# A helical minibinder on a Porphyromonas DUF2023 protein

The binder covers a mostly helical surface of a DUF2023 domain-containing protein from Porphyromonas. Methionine, isoleucine, phenylalanine and other nonpolar side chains form a hydrophobic patch there, accompanied by arginines, acidic residues and other polar groups.

Target sequence: MGVLSHLTYEYHKKLRSLALYTFHSSLKGEVENWLCSRHIEYILQEVTPVKYNVFFGDGPCLDVIRHIGDDKPLAEYTPEEDFMLGIMLGYDRLEQCRRYQKRVDLSREIETH

Starting minibinder, 66 residues: MSFVDIIRKYKDKSPREFFIAIALAVAAESEDEKLTNAVFEFLSKNHGFTYDELYRLYEELKKEFQ

Backbone model:
Amino acid sequence: MGVLSHLTYEYHKKLRSLALYTFHSSLKGEVENWLCSRHIEYILQEVTPVKYNVFFGDGPCLDVIRHIGDDKPLAEYTPEEDFMLGIMLGYDRLEQCRRYQKRVDLSREIETH
Amino acid sequence: MSFVDIIRKYKDKSPREFFIAIALAVAAESEDEKLTNAVFEFLSKNHGFTYDELYRLYEELKKEFQ
């Protein structure tokens, strides 16, 4: 709950537009109550029977997550989808550009082999 | 116009068009030459744009953030 509290604080202070929090399934009810009581929109993603992700933040950012697929594992995101996620999560933008090109280059090498 | 406003404007476009709009908005919002060059480079290399096309689109978006 400490990580969730910190991410929520950053969101309320407009230091981030989207947060991603990973937690044990035993906390599902507590996480949902925390966000609902604060009127924060969110998307839950079951990663495994005992592990969840929650995306929470601005509606337009959550719409991007829905367009990508709210059940899609992060490891399956395309380089384009991963780029947009990194930008929304507030990661260093120049580093996200470098990451994007690296992932595109890797995908081309795999396809040619 | 904010980065979030770009998401709203382009959410109904094709996935490719939406990604391009987001990438250009990142550059336009920053007004950072290094970041702009990085965005132009990967759009040109991977999506078939000329630098003239990218510059025109970028300048239009930049006006929206001014």

All structures and effects described here come from computation, not from experiment.

Initially, the binder's first helix lays Ile7 against target Pro60, Val64 and Met88. Its second gathers Phe18, Phe19 and Ile22 around target Met84 and pairs Glu29 with target Arg93. Its third sets Phe42 against target Phe83, Cys97 and Tyr100. Below, residues numbered under 50 belong to the binder and the others to the target. Each design is made from, and compared with, the best so far, called the parent.

## The surface around target Arg93

The design p.Phe3Leu + p.Arg8Asp + p.Lys13Ala + p.Val26Ala is predicted to bind more tightly. In helix 1, Leu3 only grazes target Ile87, where phenylalanine rested, and Asp8 keeps the contact with Pro60. Loop position 13 has no lasting partner before or after. In helix 2, Ala26 retains Ile87 and Arg93 and adds a backbone hydrogen bond to the latter, while Ala23 gains Phe83. Smaller side chains may let this helix settle closer, although Ile7 loses Val64 and Lys45 nears the like-charged Arg108. All four changes are carried forward.

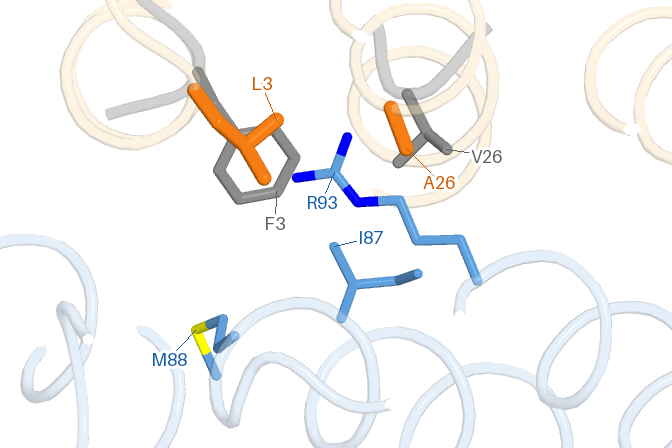
Changes p.Val26Ala and p.Phe3Leu, with old side chains gray, new ones orange, and target Ile87, Met88 and Arg93 blue. Only one of the repeated predictions is pictured each time, with dashes for its possible hydrogen bonds; a bond that most other predictions lack is treated as absent in the text.

Combining p.Glu29Ser + p.Ala38Tyr is predicted to weaken binding greatly. The salt bridge from position 29 to target Arg93 becomes a hydrogen bond. In helix 3, Tyr38 reaches beyond alanine's partner, Cys97, to Leu94 and Arg98, and Lys34 comes near the positive Arg98. The wider contact apparently does not repay the lost charge pair or possible crowding.

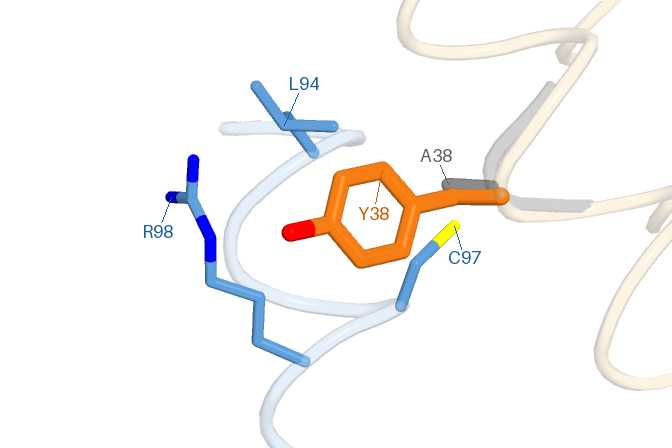
Change p.Ala38Tyr beside target Leu94, Cys97 and Arg98.

On its own, p.Leu35Val is computed to be favorable. This helix 3 residue keeps target Arg93 and adds Leu94, which the neighboring Lys34 now also touches. The shorter, branched side chain probably lets the helices fit more snugly. Val35 joins the parent.

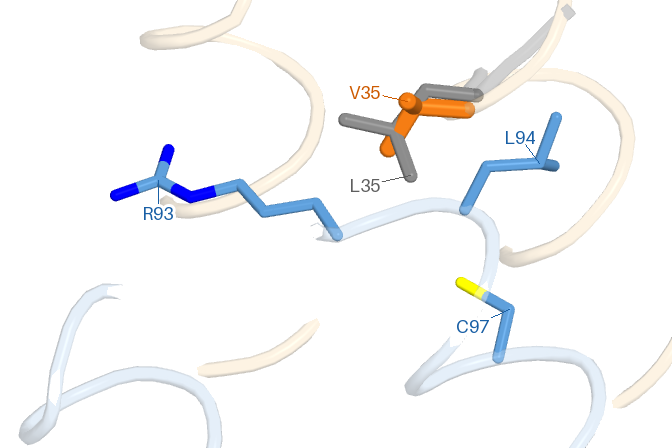
Change p.Leu35Val with target Arg93, Leu94 and Cys97.

With p.Leu3Ile + p.Ala26Leu + p.Glu29Asn + p.Ala38Phe, the binder is predicted to bind far more weakly. It has no reliable placement, so its new contacts are unknown. In the parent, Ala26 lies against target Ile87 and Arg93, and Ala38 against Cys97. Enlarging both while removing the charge at 29 could disrupt a close fit.

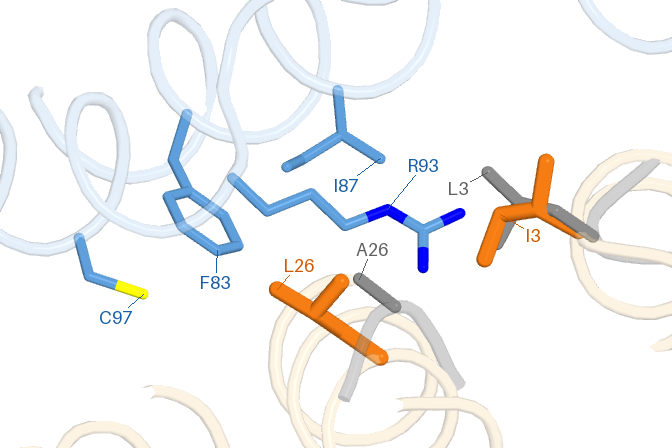
Changes p.Ala26Leu and p.Leu3Ile with target Phe83, Ile87, Arg93 and Cys97.

## From target Pro60 to the hydrophobic center

The pair p.Ile7Ser + p.Pro15Asn is computed to be strongly unfavorable. Ser7 still touches target Pro60 but loses Met88. Asn15, in helix 2, gains a hydrogen bond to His67 where proline had no regular partner. That polar bond seems a poor exchange for nonpolar packing, though losing proline might also affect the fold.

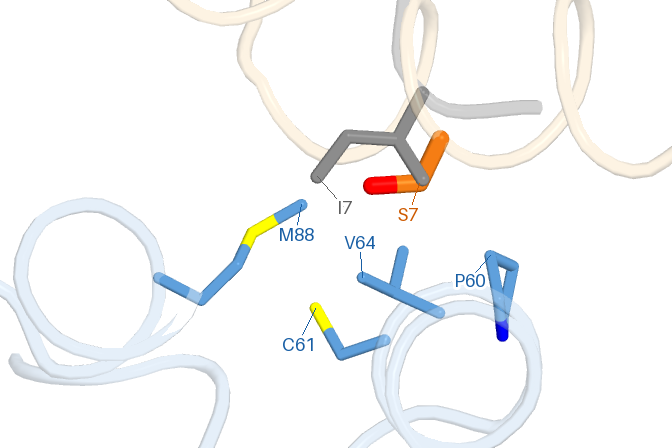
Change p.Ile7Ser near target Pro60, Cys61, Val64 and Met88.

The set p.Ile7Leu + p.Asp8Asn + p.Phe19Tyr + p.Lys45Arg is predicted to weaken binding sharply. Leu7 trades target Pro60 for Cys61, Asn8 stays on Pro60, and Tyr19 keeps phenylalanine's partners. Arg45, in helix 3, even gains a salt bridge to Asp105 while remaining near Arg108. These contacts do not explain the loss, although burying the new tyrosine hydroxyl could be costly.

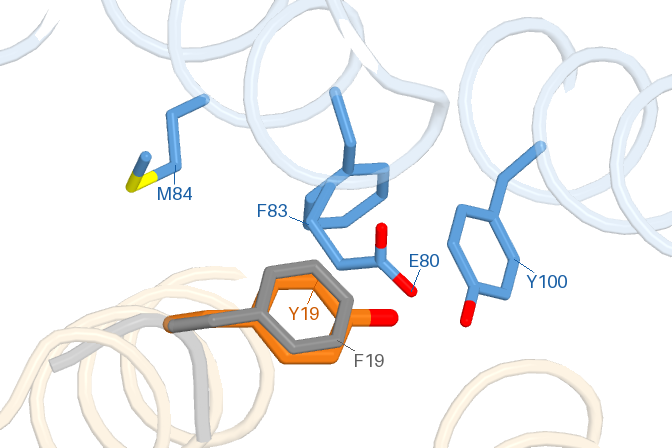
Change p.Phe19Tyr among target Glu80, Phe83, Met84 and Tyr100.

A design carrying p.Pro15His + p.Phe19Asn + p.Ala26Tyr + p.His47Met is predicted to bind much more weakly, and its position on the target is uncertain. It removes the ring that meets target Phe83 and Met84, adds bulk beside Ile87, and replaces the helix 3 histidine that hydrogen-bonds to Tyr100. Any of these could contribute.

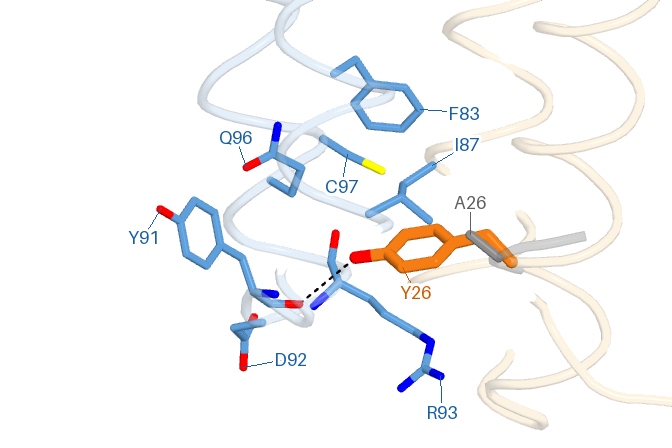
Change p.Ala26Tyr with target residues including Phe83, Ile87, Arg93 and Cys97.

## Along target Leu94, Cys97 and Gln101

Together, p.Val35Pro + p.Ala38Gln are computed to be highly unfavorable. Pro35 keeps target Arg93 and Leu94, and Gln38 adds Leu94 to Cys97, so lost contacts offer no explanation. Proline lacks the amide hydrogen used in helical bonding and may distort helix 3, while glutamine may be too large for its site.

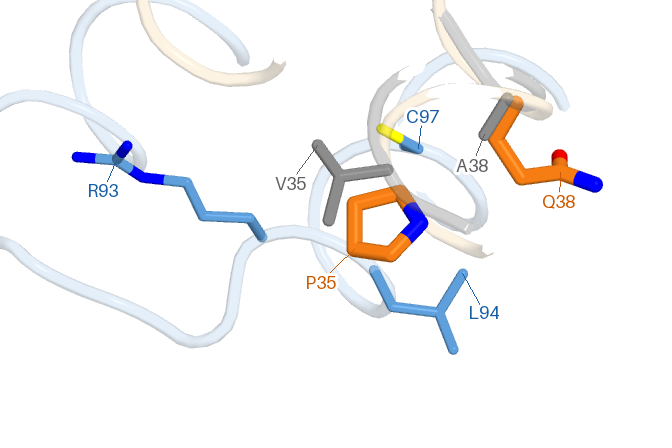
Changes p.Val35Pro and p.Ala38Gln facing target Arg93, Leu94 and Cys97.

The charge reversal p.Lys34Glu leaves predicted binding essentially unchanged. Either side chain leans on target Leu94, suggesting that the contact uses their nonpolar stems and depends little on charge. The parent keeps lysine.

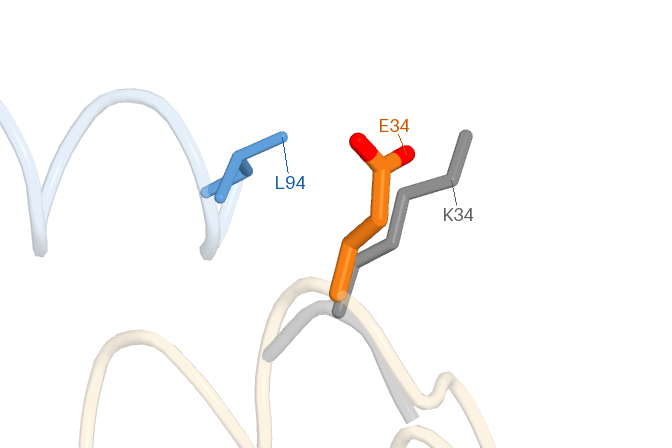
Change p.Lys34Glu next to target Leu94.

Introducing p.Asp8His + p.Ala25Pro + p.Glu29Asp + p.Asn46Leu is predicted to weaken binding severely, and no dependable complex emerges. Leucine cannot reproduce the hydrogen bond from Asn46 to target Gln101, and aspartate shortens the reach toward Arg93. Ala25 has no persistent target partner, but proline there could bend helix 2.

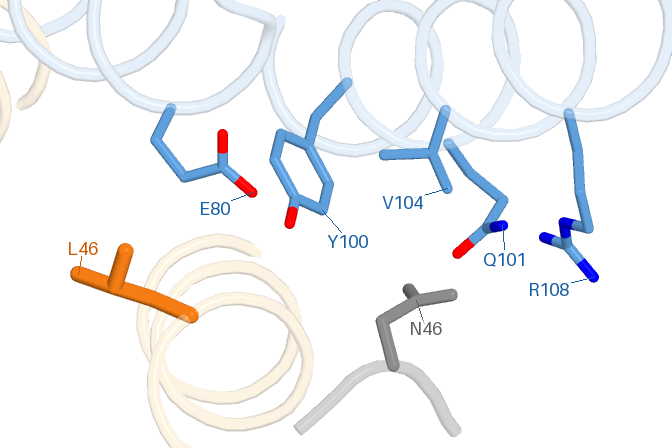
Change p.Asn46Leu, overlaid on the parent's pose, with target Glu80, Tyr100, Gln101, Val104 and Arg108.

The combination p.Ala23Glu + p.Val35Ile + p.Ala38Leu + p.His47Leu is computed to be very unfavorable. Without a trustworthy bound model, only the parent's contacts offer clues. Glu23 would bring a charge against target Phe83, Leu38 would need more room at Cys97, and Leu47 would forfeit the hydrogen bond to Tyr100.

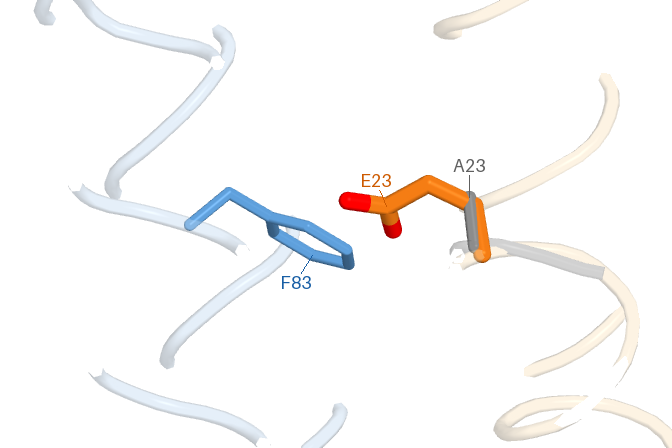
Change p.Ala23Glu, overlaid on the parent's pose, beside target Phe83.

## The nonpolar patch at target Val64, Phe83 and Met84

The design p.Ile7Phe + p.Phe19Pro + p.Glu29Ala + p.Val35Ile is predicted to bind far more weakly, with its docking unresolved. Proline removes the broad contact of Phe19 with target Glu80, Phe83, Met84 and Tyr100 and may strain helix 2. Ala29 also cannot pair with Arg93, so no single cause can be assigned.

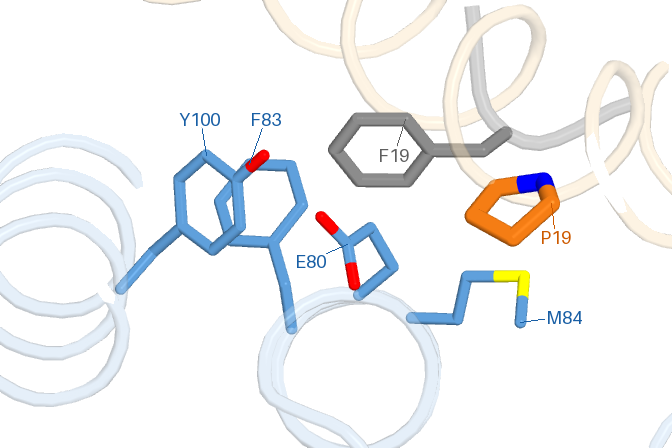
Change p.Phe19Pro with target Glu80, Phe83, Met84 and Tyr100.

By itself, p.Ile7Tyr is predicted to weaken binding. Tyrosine keeps target Met88 and reaches Cys61 and Val64, but gives up Pro60. The branched shape of isoleucine appears to suit this patch better than a long ring with a polar tip.

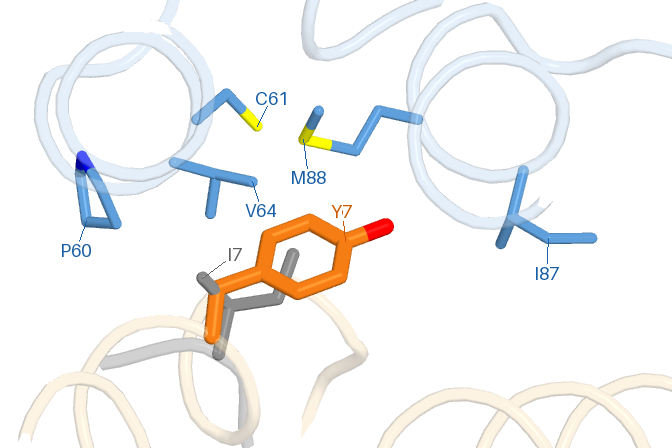
Change p.Ile7Tyr among target Pro60, Cys61, Val64, Ile87 and Met88.

For p.Ala25Gln + p.Ala38Phe + p.Phe42Arg + p.Asn46His, the effect is computed to be strongly unfavorable, and the binder cannot be placed with confidence. Arginine would put a charge where Phe42 meets target Phe83, Cys97 and Tyr100. Crowding at position 38 and disturbance of the bond from position 46 to Gln101 may add to the cost.

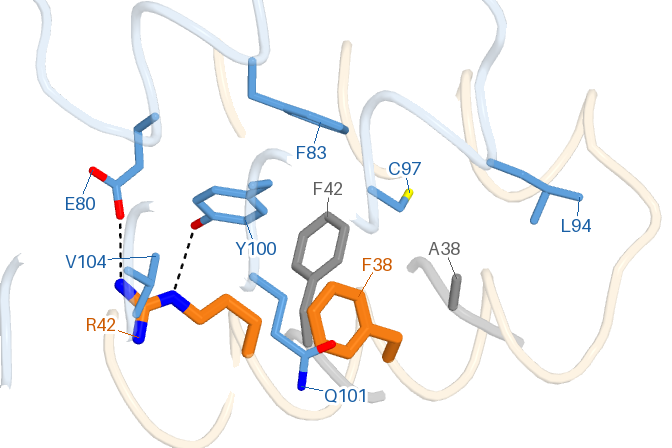
Changes p.Phe42Arg and p.Ala38Phe with target residues including Phe83, Leu94, Cys97 and Tyr100.

The pair p.Phe18Leu + p.Phe49Leu is predicted to strengthen binding. Leu18 keeps target Val64 and Met84, and loop position 49 still has no stable target contact. The gains lie elsewhere: Ile22 reaches Ile87, Glu29 lies against Arg93 as well as pairing with it, and His47 hydrogen-bonds to Glu80. This suggests a small reseating of the binder, to which either change could contribute. Both enter the parent.

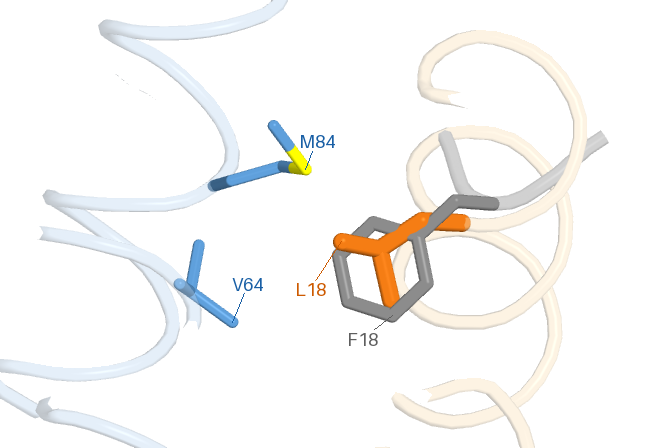
Change p.Phe18Leu against target Val64 and Met84.

The single change p.Phe42Tyr is predicted to weaken binding greatly. The ring still meets target Phe83, Cys97 and Tyr100, so its partners do not reveal why. Since only a hydroxyl is added, a plausible cause is that this group lacks room or sheds water without gaining a hydrogen bond.

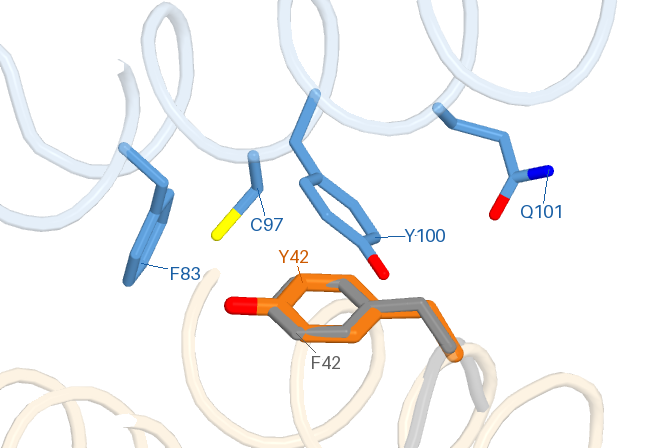
Change p.Phe42Tyr among target Phe83, Cys97, Tyr100 and Gln101.

With p.Val39Phe, the design is predicted to bind much more weakly. Valine in helix 3 only brushes target Cys97, whereas phenylalanine engages Phe83, Ile87, Arg93 and Cys97. Meanwhile, packing is lost between Glu29 and Arg93, Lys34 and Leu94, and Ala38 and Cys97. The ring seems to act as a wedge, making its own contacts at its neighbors' expense.

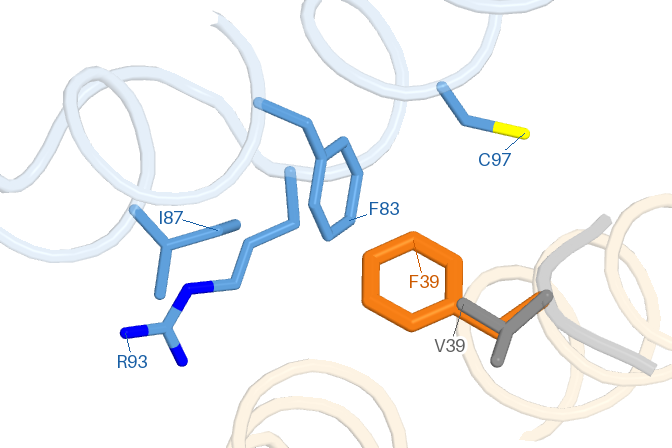
Change p.Val39Phe with target Phe83, Ile87, Arg93 and Cys97.

## The interface as a whole

The best design carries p.Phe3Leu + p.Arg8Asp + p.Lys13Ala + p.Phe18Leu + p.Val26Ala + p.Leu35Val + p.Phe49Leu. It is predicted to bind far more tightly than the starting binder, and its interface is modelled with confidence.

Final sequence: MSLVDIIDKYKDASPRELFIAIALAAAAESEDEKVTNAVFEFLSKNHGLTYDELYRLYEELKKEFQ

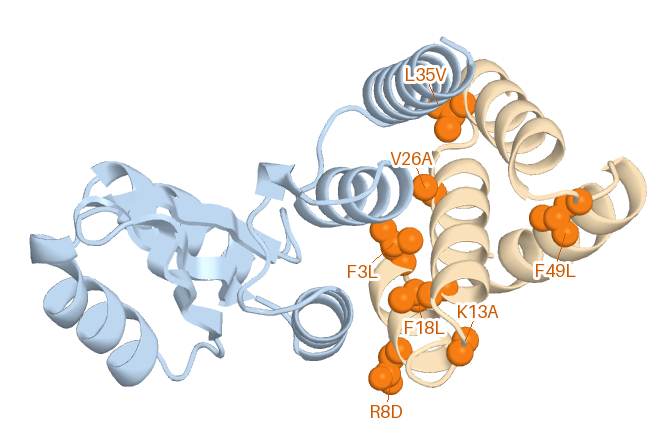
The final complex, with the target pale blue, the binder pale orange, and side chains that differ from the start as orange spheres.

The predictions favor a nonpolar center, with binder Phe19 and Phe42 against target Phe83 and Tyr100. Aliphatic side chains surround it: Ile7 on Pro60 and Met88, Leu18 and Ile22 on Met84, and Val35 on Arg93 and Leu94. Small residues appear to suit the places where helices approach closely, with alanine at 23, 26 and 38 and valine at 39. The favored design also keeps polar links from binder Glu29 to target Arg93, Asn46 to Gln101 and Arg108, and His47 to Glu80 and Tyr100. Position 34 tolerates either charge.

Single changes support the computed preference for valine over leucine at 35 and argue against tyrosine at 7 or 42 and phenylalanine at 39. The cautions against new helical prolines, charges in the hydrophobic center, bulk at 26 or 38 and loss of the polar links rest on combined changes and are less certain. Overall, the predictions for this surface favor side chains that let their neighbors fit over larger ones that merely touch more of the target.